The target is the ribosomal silencing factor RsfS from Chlorobiaceae.

Target sequence: MKSEHESNEAMVQEIEESELLAQRIAELALEKKCEVVKILDVRGLTSITDFFVIATADSERKAKASADHILDELRTEEGERPLHVEGLDSQHWILLDYVDVVVHLFLPDERRFYDLESLWSDAPTTLVG

Starting minibinder: MSEEEELLEPARRAVEILEKAADKPDKSLSVALFLMGAVLIAEEFADENPEIYEELAERADRLGEKRREARRRARRRRR

Predicted complex (target, then binder):
């Protein structure tokens, strides 16, 4: 029976594009040595996006470099451009809005102060690195 | 710090941030994320803080509606 095997393969191949995008963004942040890189699955909590990717950059320069790396690689690899970007001027909290994934790059003090992880604590969370 | 204080700490920070952000030029998505998170936490004590909960929930609903519309437009362009 062909249908049972095809259903299993289809289920495996049905990992959503937004989850793959979140994973790719987390990898790109790690390439730039961002720290405590987490993916929050907010699909059960809100309809405004599917995932947050939250990472710490230990300086303004690293935050900017990491944001630029993510922006450049996603444009080149996937043709992905963000819908909205915030915080590029101050570089203490940079937000990249890829519609189904929202990226948060924080300096350490800002990550602790805003503490989005606690606000969204019911979200299944993956520590990538 | 007690376990109850740890669970309530994010709600206190969210209220403080929202009060301070009321006077600032906005980061519209940043504010929306705090509002949505604050609403999730505020539901736990809505009976004690009904006026604050209702205000946060109304703002979150408006921002969520705008965001869902923007997502639909962005998804159509991808397809």
């Amino acid at each position: 029976m062909k249908s049972e095997h095809e259903s299993n393969e289809a289920m495996v191949q049905e990992i959503e594009e937004s989850e793959l995008l979140a994973q790719r963004i987390a990898e790109l942040a790690l390439e730039k040595k961002c720290e405590v890189v987490k993916i929050l699955d907010v699909r059960g909590l809100t309809s405004i996006t599917d995932f947050f990717v939250i990472a710490t950059a230990d300086s303004e320069r690293k935050a900017k470099a990491s944001a630029d790396h993510i922006l450049d690689e996603l444009r080149t690899e996937e043709g992905e451009r963000p819908l909205h970007v915030e915080g590029l001027d101050s570089q203490h909290w940079i937000l990249l809005d890829y519609v189904d994934v929202v990226v948060h790059l924080f300096l350490p003090d800002e990550r602790r102060f805003y503490d989005l992880e606690s606000l969204w604590s019911d979200a299944p969370t993956t520590l990538v690195g | 710090m007690s376990e109850e204080e740890e669970l309530l700490e994010p709600a206190r920070r969210a209220v403080e941030i929202l009060e301070k952000a009321a006077d600032k030029p906005d980061k519209s998505l940043s504010v929306a994320l705090f509002l949505m998170g604050a609403v999730l936490i505020a539901e736990e004590f809505a009976d004690e803080n009904p006026e604050i909960y209702e205000e946060l929930a109304e703002r979150a609903d408006r921002l969520g509606e705008k965001r869902r519309e923007a997502r639909r437009r962005a998804r159509r362009r991808r397809r």

All structures and changes in binding described here come from computation, and none has been measured.

## Candidate 1: G37->P

G37->P, in the binder's second helix, is predicted to be harmful. Proline tends to break helices, which may be the cause, but neither design settles into a reliable position on the target, so there are no contacts to compare. The starting design remains the template, the best design so far.

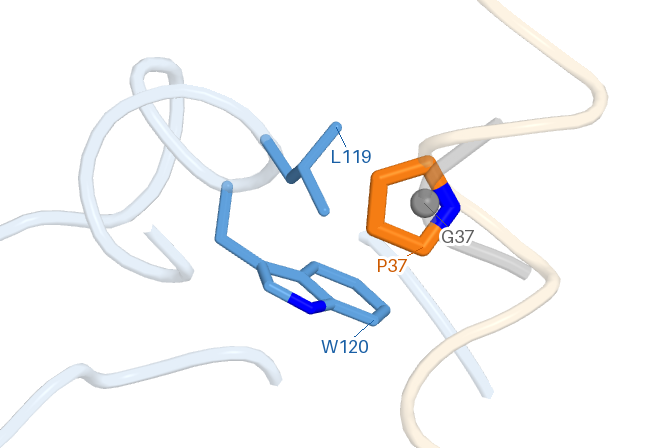
G37->P near target L119 and W120, with the old side chain in gray, the new one in orange and target residues in blue. Here and below, any dashes link polar atoms that lie close in one sampled model; the description keeps to bonds found in a majority of the models.

## Candidate 2: L29->F

With L29->F, predicted binding is essentially unchanged. Helix 2 trades one hydrophobic side chain for a larger, aromatic one, and the binder's placement stays uncertain. The substitution is not kept.

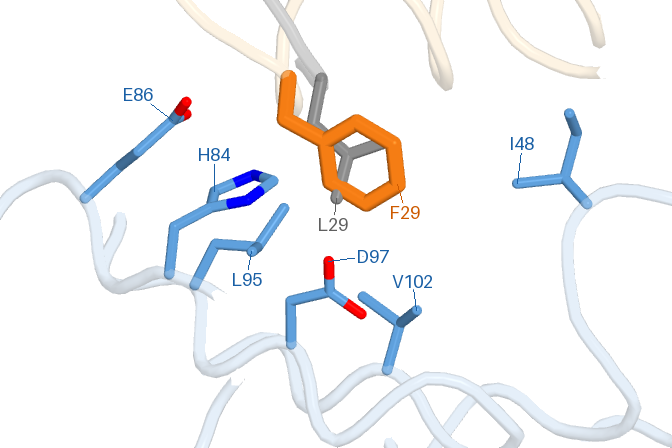
L29->F with target I48, E86, L95 and D97.

## Candidate 3: P10->M + L29->K + L33->E + R67->V

P10->M + L29->K + L33->E + R67->V scores below the template. The set touches all three helices and puts charges in place of two helix 2 leucines. Losing hydrophobic surface could matter, but no dependable complex is available to show it.

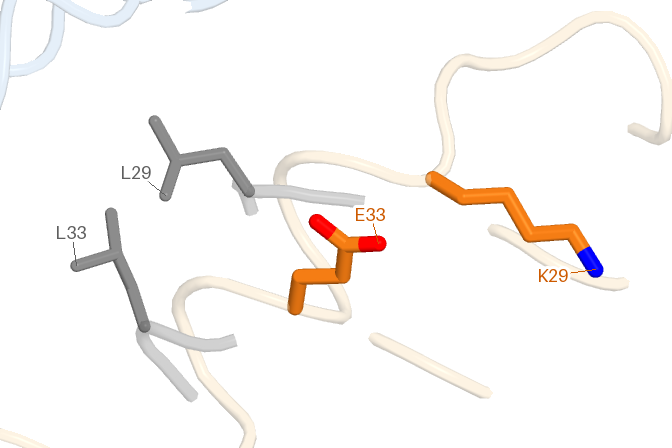
L29->K and L33->E, with the old binder laid onto the new pose and no target residue near enough to draw.

## Candidate 4: G37->M

G37->M is predicted to be harmless, though it brings no gain and is set aside. Methionine suits a helix better than proline does, which may explain the contrast with candidate 1. The docking is still unresolved.

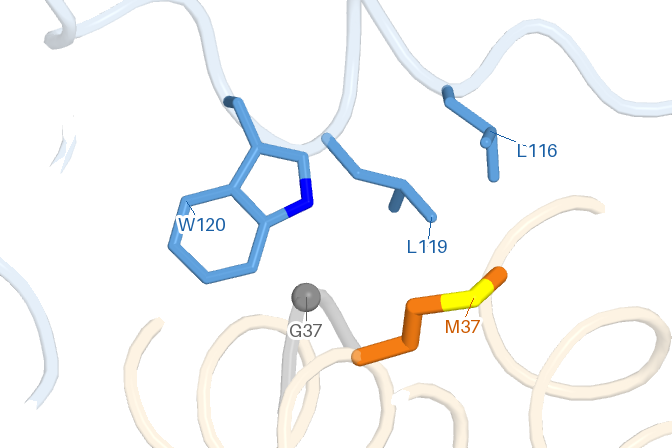
G37->M beside target L116, L119 and W120.

## Candidate 5: R71->E

The calculation disfavors R71->E, a charge reversal in helix 3. The target is rich in acidic residues and might repel a glutamate, although neither design is placed firmly enough to confirm this.

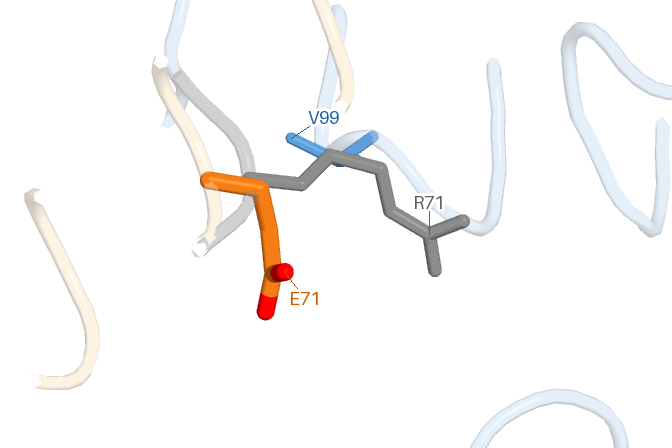
R71->E near target V99, with the old binder laid onto the new pose.

## Candidate 6: P10->F + L29->P + L33->Y + R67->Y

P10->F + L29->P + L33->Y + R67->Y is expected to hurt. Three aromatic rings arrive along with a proline in helix 2. Again there is no trustworthy interface, and the loss cannot be assigned to any one substitution.

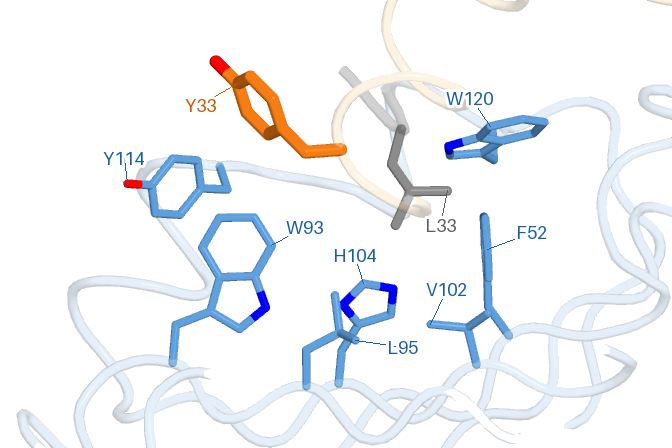
L33->Y among target F52, V102, H104 and W120.

## Candidate 7: K27->R + R67->Y

K27->R + R67->Y is predicted to be helpful and becomes the template. The binder now takes up a well-defined position. R27, in the loop before helix 2, hydrogen bonds to the backbone of target W93, while Y67 in helix 3 rests against target H84.

Arginine offers more hydrogen bond donors than lysine, and tyrosine supplies a flat packing surface, so either could help fix the binder in place. Y67 also appeared in candidate 6, where any benefit may have been masked by its companions.

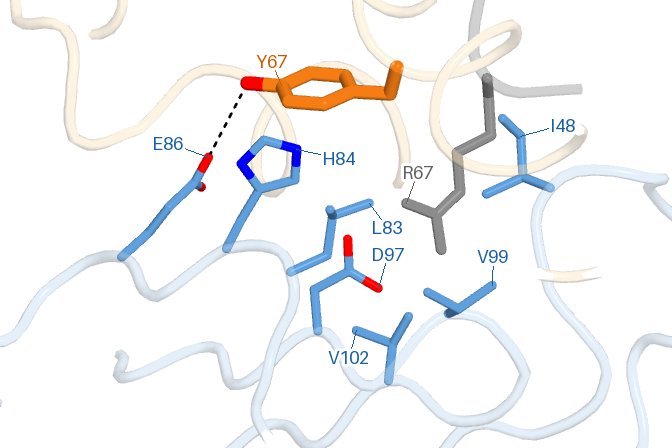
R67->Y with target I48, L83, H84 and E86.

## Candidate 8: L33->T

L33->T reduces predicted binding. In the template, L33 lies against target F52 and V102, and its backbone hydrogen bonds to target W120. Threonine is shorter and partly polar, so it probably covers this hydrophobic patch poorly. The binder's position becomes uncertain again.

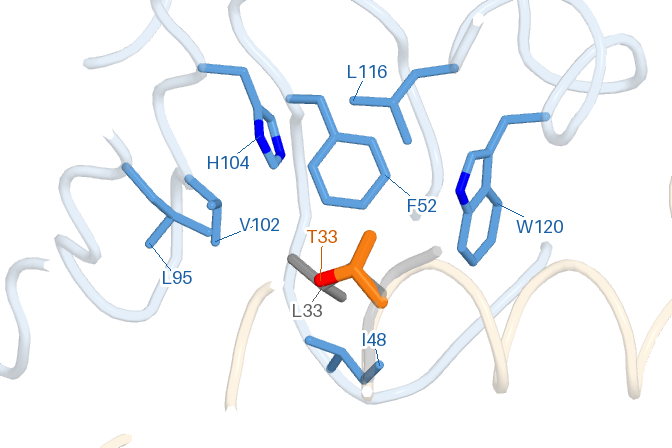
L33->T facing target F52, V102 and W120.

## Candidate 9: L29->K

L29->K scores far below the template. The leucine contacts target L95 and D97 and makes a backbone hydrogen bond to target E86. Those acids might seem inviting for lysine, yet no reliable complex forms. Hydrophobic packing appears to matter more here than an opposite charge.

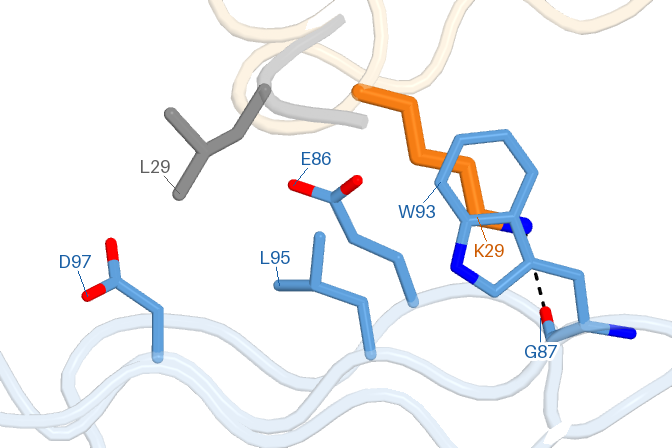
L29->K near target E86, L95 and D97.

## Candidate 10: F34->G + L40->K + R68->K + R78->I

F34->G + L40->K + R68->K + R78->I is strongly disfavored by the calculation, and the defined binding mode disappears. In the template, F34 sits against target Y114, L116 and L119, and L40 against target L45 and W120. R68 only grazes target I48, and R78 has no consistent partner. Removing the ring and placing a charge on a hydrophobic surface are the likeliest causes, though neither is tested alone.

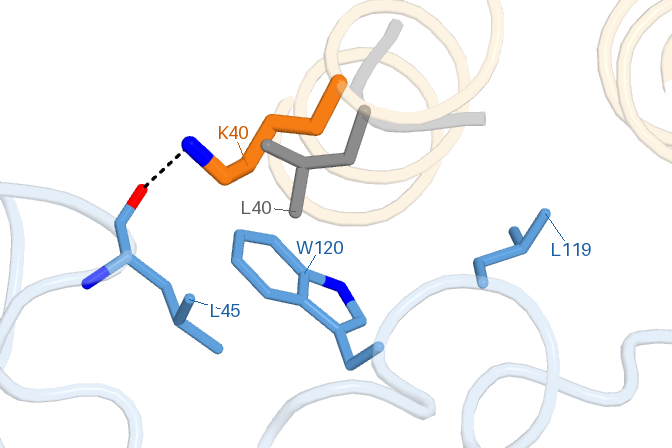
L40->K beside target L45, L119 and W120.

## Candidate 11: L29->S

Predicted binding falls sharply with L29->S, and the binder can no longer be placed with confidence. Serine is too small to reproduce leucine's packing against target L95 and D97. Since lysine also fares badly, the position seems to need both bulk and hydrophobicity.

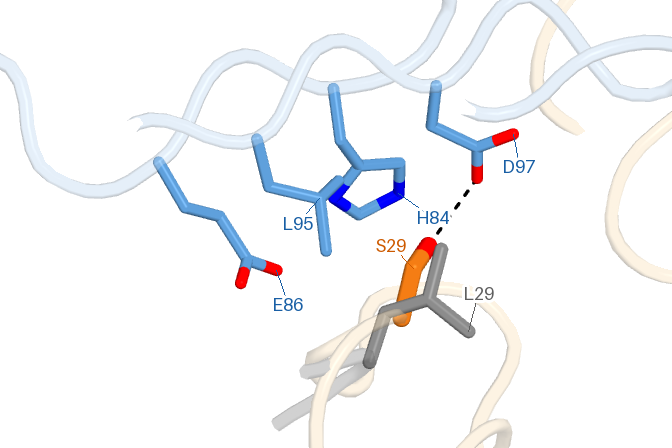
L29->S with target E86, L95 and D97.

## Candidate 12: D26->S

D26->S leaves predicted binding about where it was. The loop aspartate sits near target D89, another negative charge, whereas serine just brushes target E86. Relieving that repulsion apparently counts for little, perhaps because water screens the charges. The template keeps D26.

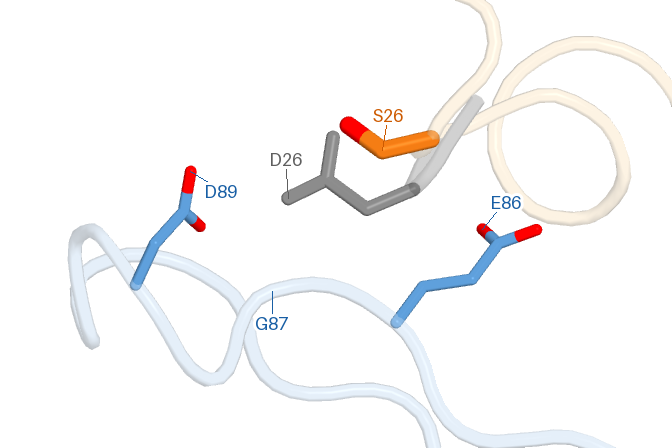
D26->S near target E86, G87 and D89.

## Candidate 13: S30->P + A38->G + Y67->D + R75->Q

S30->P + A38->G + Y67->D + R75->Q is expected to hurt badly. In the template, S30 hydrogen bonds to target E86 through both backbone and side chain, and touches target W93. R75 forms salt bridges with target D50 and D100, hydrogen bonds to the target's S47 backbone and lies along V99.

Proline lacks a backbone NH, glutamine cannot form salt bridges, and aspartate removes the ring that meets target H84. Glycine may also loosen helix 2, though A38 hardly reaches target L119. Any of these could contribute to the loss of a clear pose.

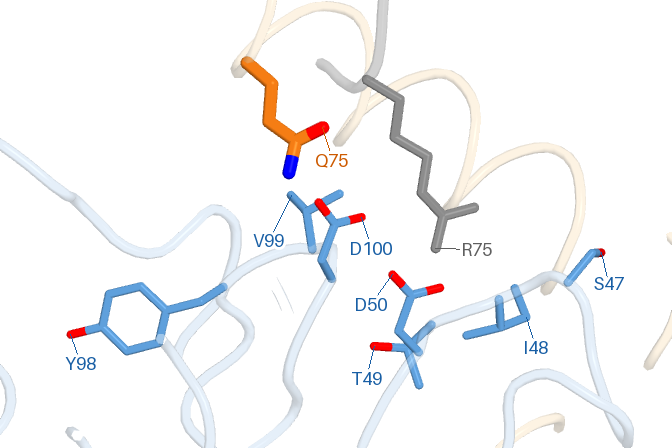
R75->Q near target S47, D50, V99 and D100, with the variant laid onto the earlier design's pose.

## Candidate 14: D26->R + L29->Q + S30->V + R71->M

D26->R + L29->Q + S30->V + R71->M greatly reduces predicted binding and leaves the docking uncertain. Position 29 turns polar again, and valine lacks the hydroxyl that S30 offers target E86. Methionine cannot replace R71's salt bridge to target D97 or its hydrogen bond to the target's I48 backbone, even if it could still pack against I48 and V99. Any benefit from a positive charge near target D89 is hidden among these changes.

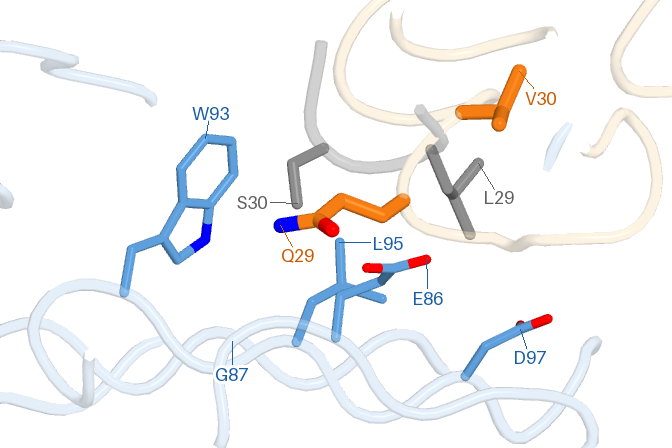
L29->Q and S30->V with target E86, W93, L95 and D97.

## Candidate 15: L18->I + L33->I + F34->L + A70->G

L18->I + L33->I + F34->L + A70->G scores about level with the template and is not carried forward. I33 keeps the contact with target F52 and the backbone hydrogen bond to W120, and now packs against target H104 and W120 in place of V102. L34 retains target Y114 and exchanges L116 and L119 for W93. Position 18 stays out of steady contact, and G70 gives up only a faint touch on target L83. The patch seems to tolerate different shapes when they remain hydrophobic.

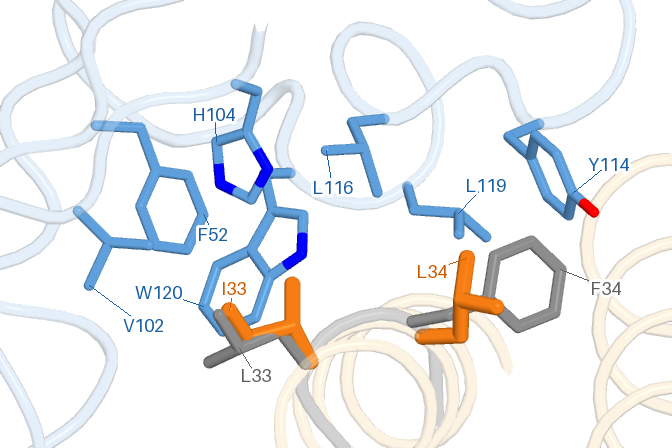
L33->I and F34->L against target F52, H104, Y114 and W120.

## Candidate 16: L33->H

L33->H is predicted to be very harmful, with no dependable pose remaining. Histidine has bulk, but its polar ring is probably a poor substitute for leucine against target F52 and V102. Together with the threonine and isoleucine variants, this points to a nonpolar side chain at position 33.

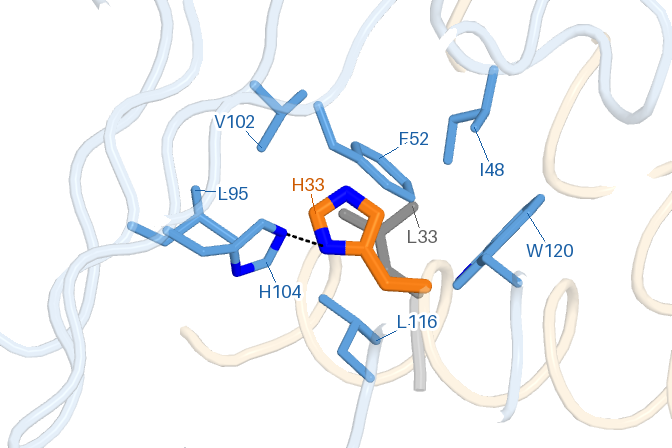
L33->H among target F52, V102, H104 and W120.

## Candidate 17: P25->R + D26->E + F34->Y + A38->M

P25->R + D26->E + F34->Y + A38->M is favored by the calculation, and all four enter the template. Y34 preserves the ring's contacts with target Y114, L116 and L119, and the longer M38 packs against target L119, which alanine scarcely reached. E26 lightly touches target E86 and G87 and no longer sits close to D89. R25, like the proline, has no steady partner.

Helix 1 also joins in, with A14 meeting target F113 and Y114, and L18 meeting target W93. Broader hydrophobic coverage is a plausible explanation, but the credit belongs to the set.

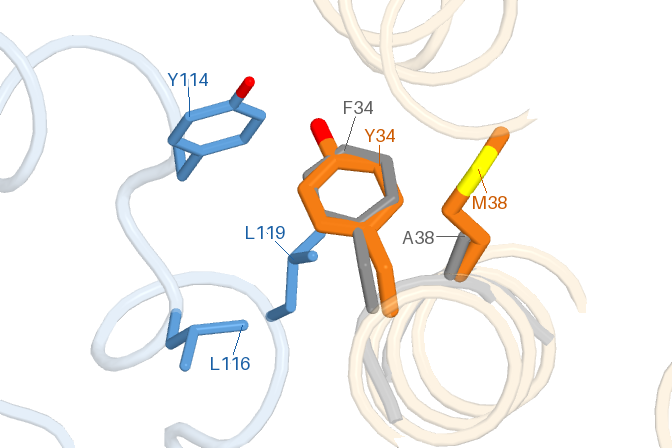
F34->Y and A38->M against target Y114, L116 and L119.

## Candidate 18: S30->R

S30->R improves predicted binding by a wide margin and is kept. Arginine preserves the backbone hydrogen bond to target E86 and replaces serine's side-chain bond with a salt bridge. It also lies along target E86, W93 and L95 and hydrogen bonds to the W93 backbone. A long stem with a charged tip seems well matched to a spot where an acid borders hydrophobic residues.

Elsewhere, L29 gains contact with target I48, and D61 hydrogen bonds to the target's S47 backbone. The gain comes despite A14 losing target F113 and Y114, I17 losing F113, and E43 approaching the like charge of target D122.

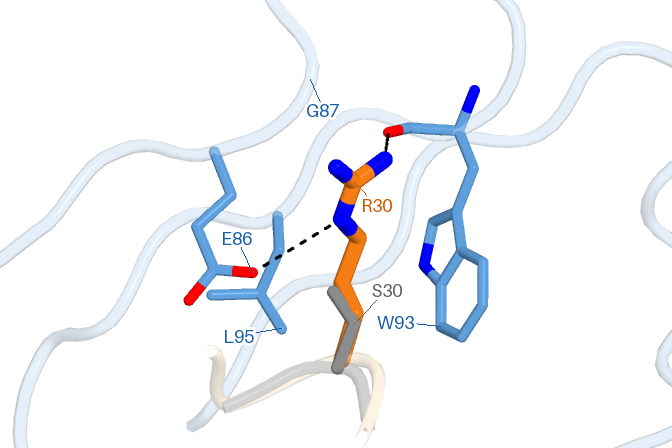
S30->R with target E86, G87, W93 and L95.

## What RsfS wants from a binder

Candidate 18 is the best design overall, with a confidently modelled interface and predicted binding far above the start. It carries P25->R + D26->E + K27->R + S30->R + F34->Y + A38->M + R67->Y.

Final sequence: MSEEEELLEPARRAVEILEKAADKRERSLRVALYLMGMVLIAEEFADENPEIYEELAERADRLGEKYREARRRARRRRR

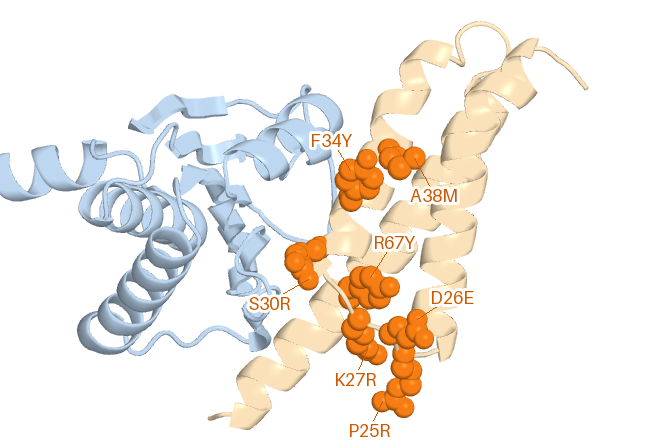
The final complex, with the target in pale blue, the binder in pale orange and side chains that differ from the start as orange spheres.

The predictions favor a hydrophobic face on helix 2. L29 covers target I48, L95, D97 and V102, and L33 covers target I48, F52, V102 and W120. Y34, M36, L40 and I41 extend this face across target Y114, L119, W120 and L45. The clearest single gain is arginine at position 30, pairing with target E86 while packing against W93 and L95.

On helix 3, the modelled interface favors positive charges facing the target's acids. R68 pairs with target D50 and D100, R71 with D97, and R75 with D100, while R68, R71 and R78 also hydrogen bond to the target's backbone. Y67 ends up against target I48. Support for these positions comes mostly from contacts and combined substitutions, so their individual worth is less certain.

The calculations argue against small, polar or charged residues at positions 29 and 33, proline in helix 2, and a negative charge at position 71. They also disfavor the combinations that strip hydrophobic bulk from positions 34 and 40 or remove the charge at 71 or 75.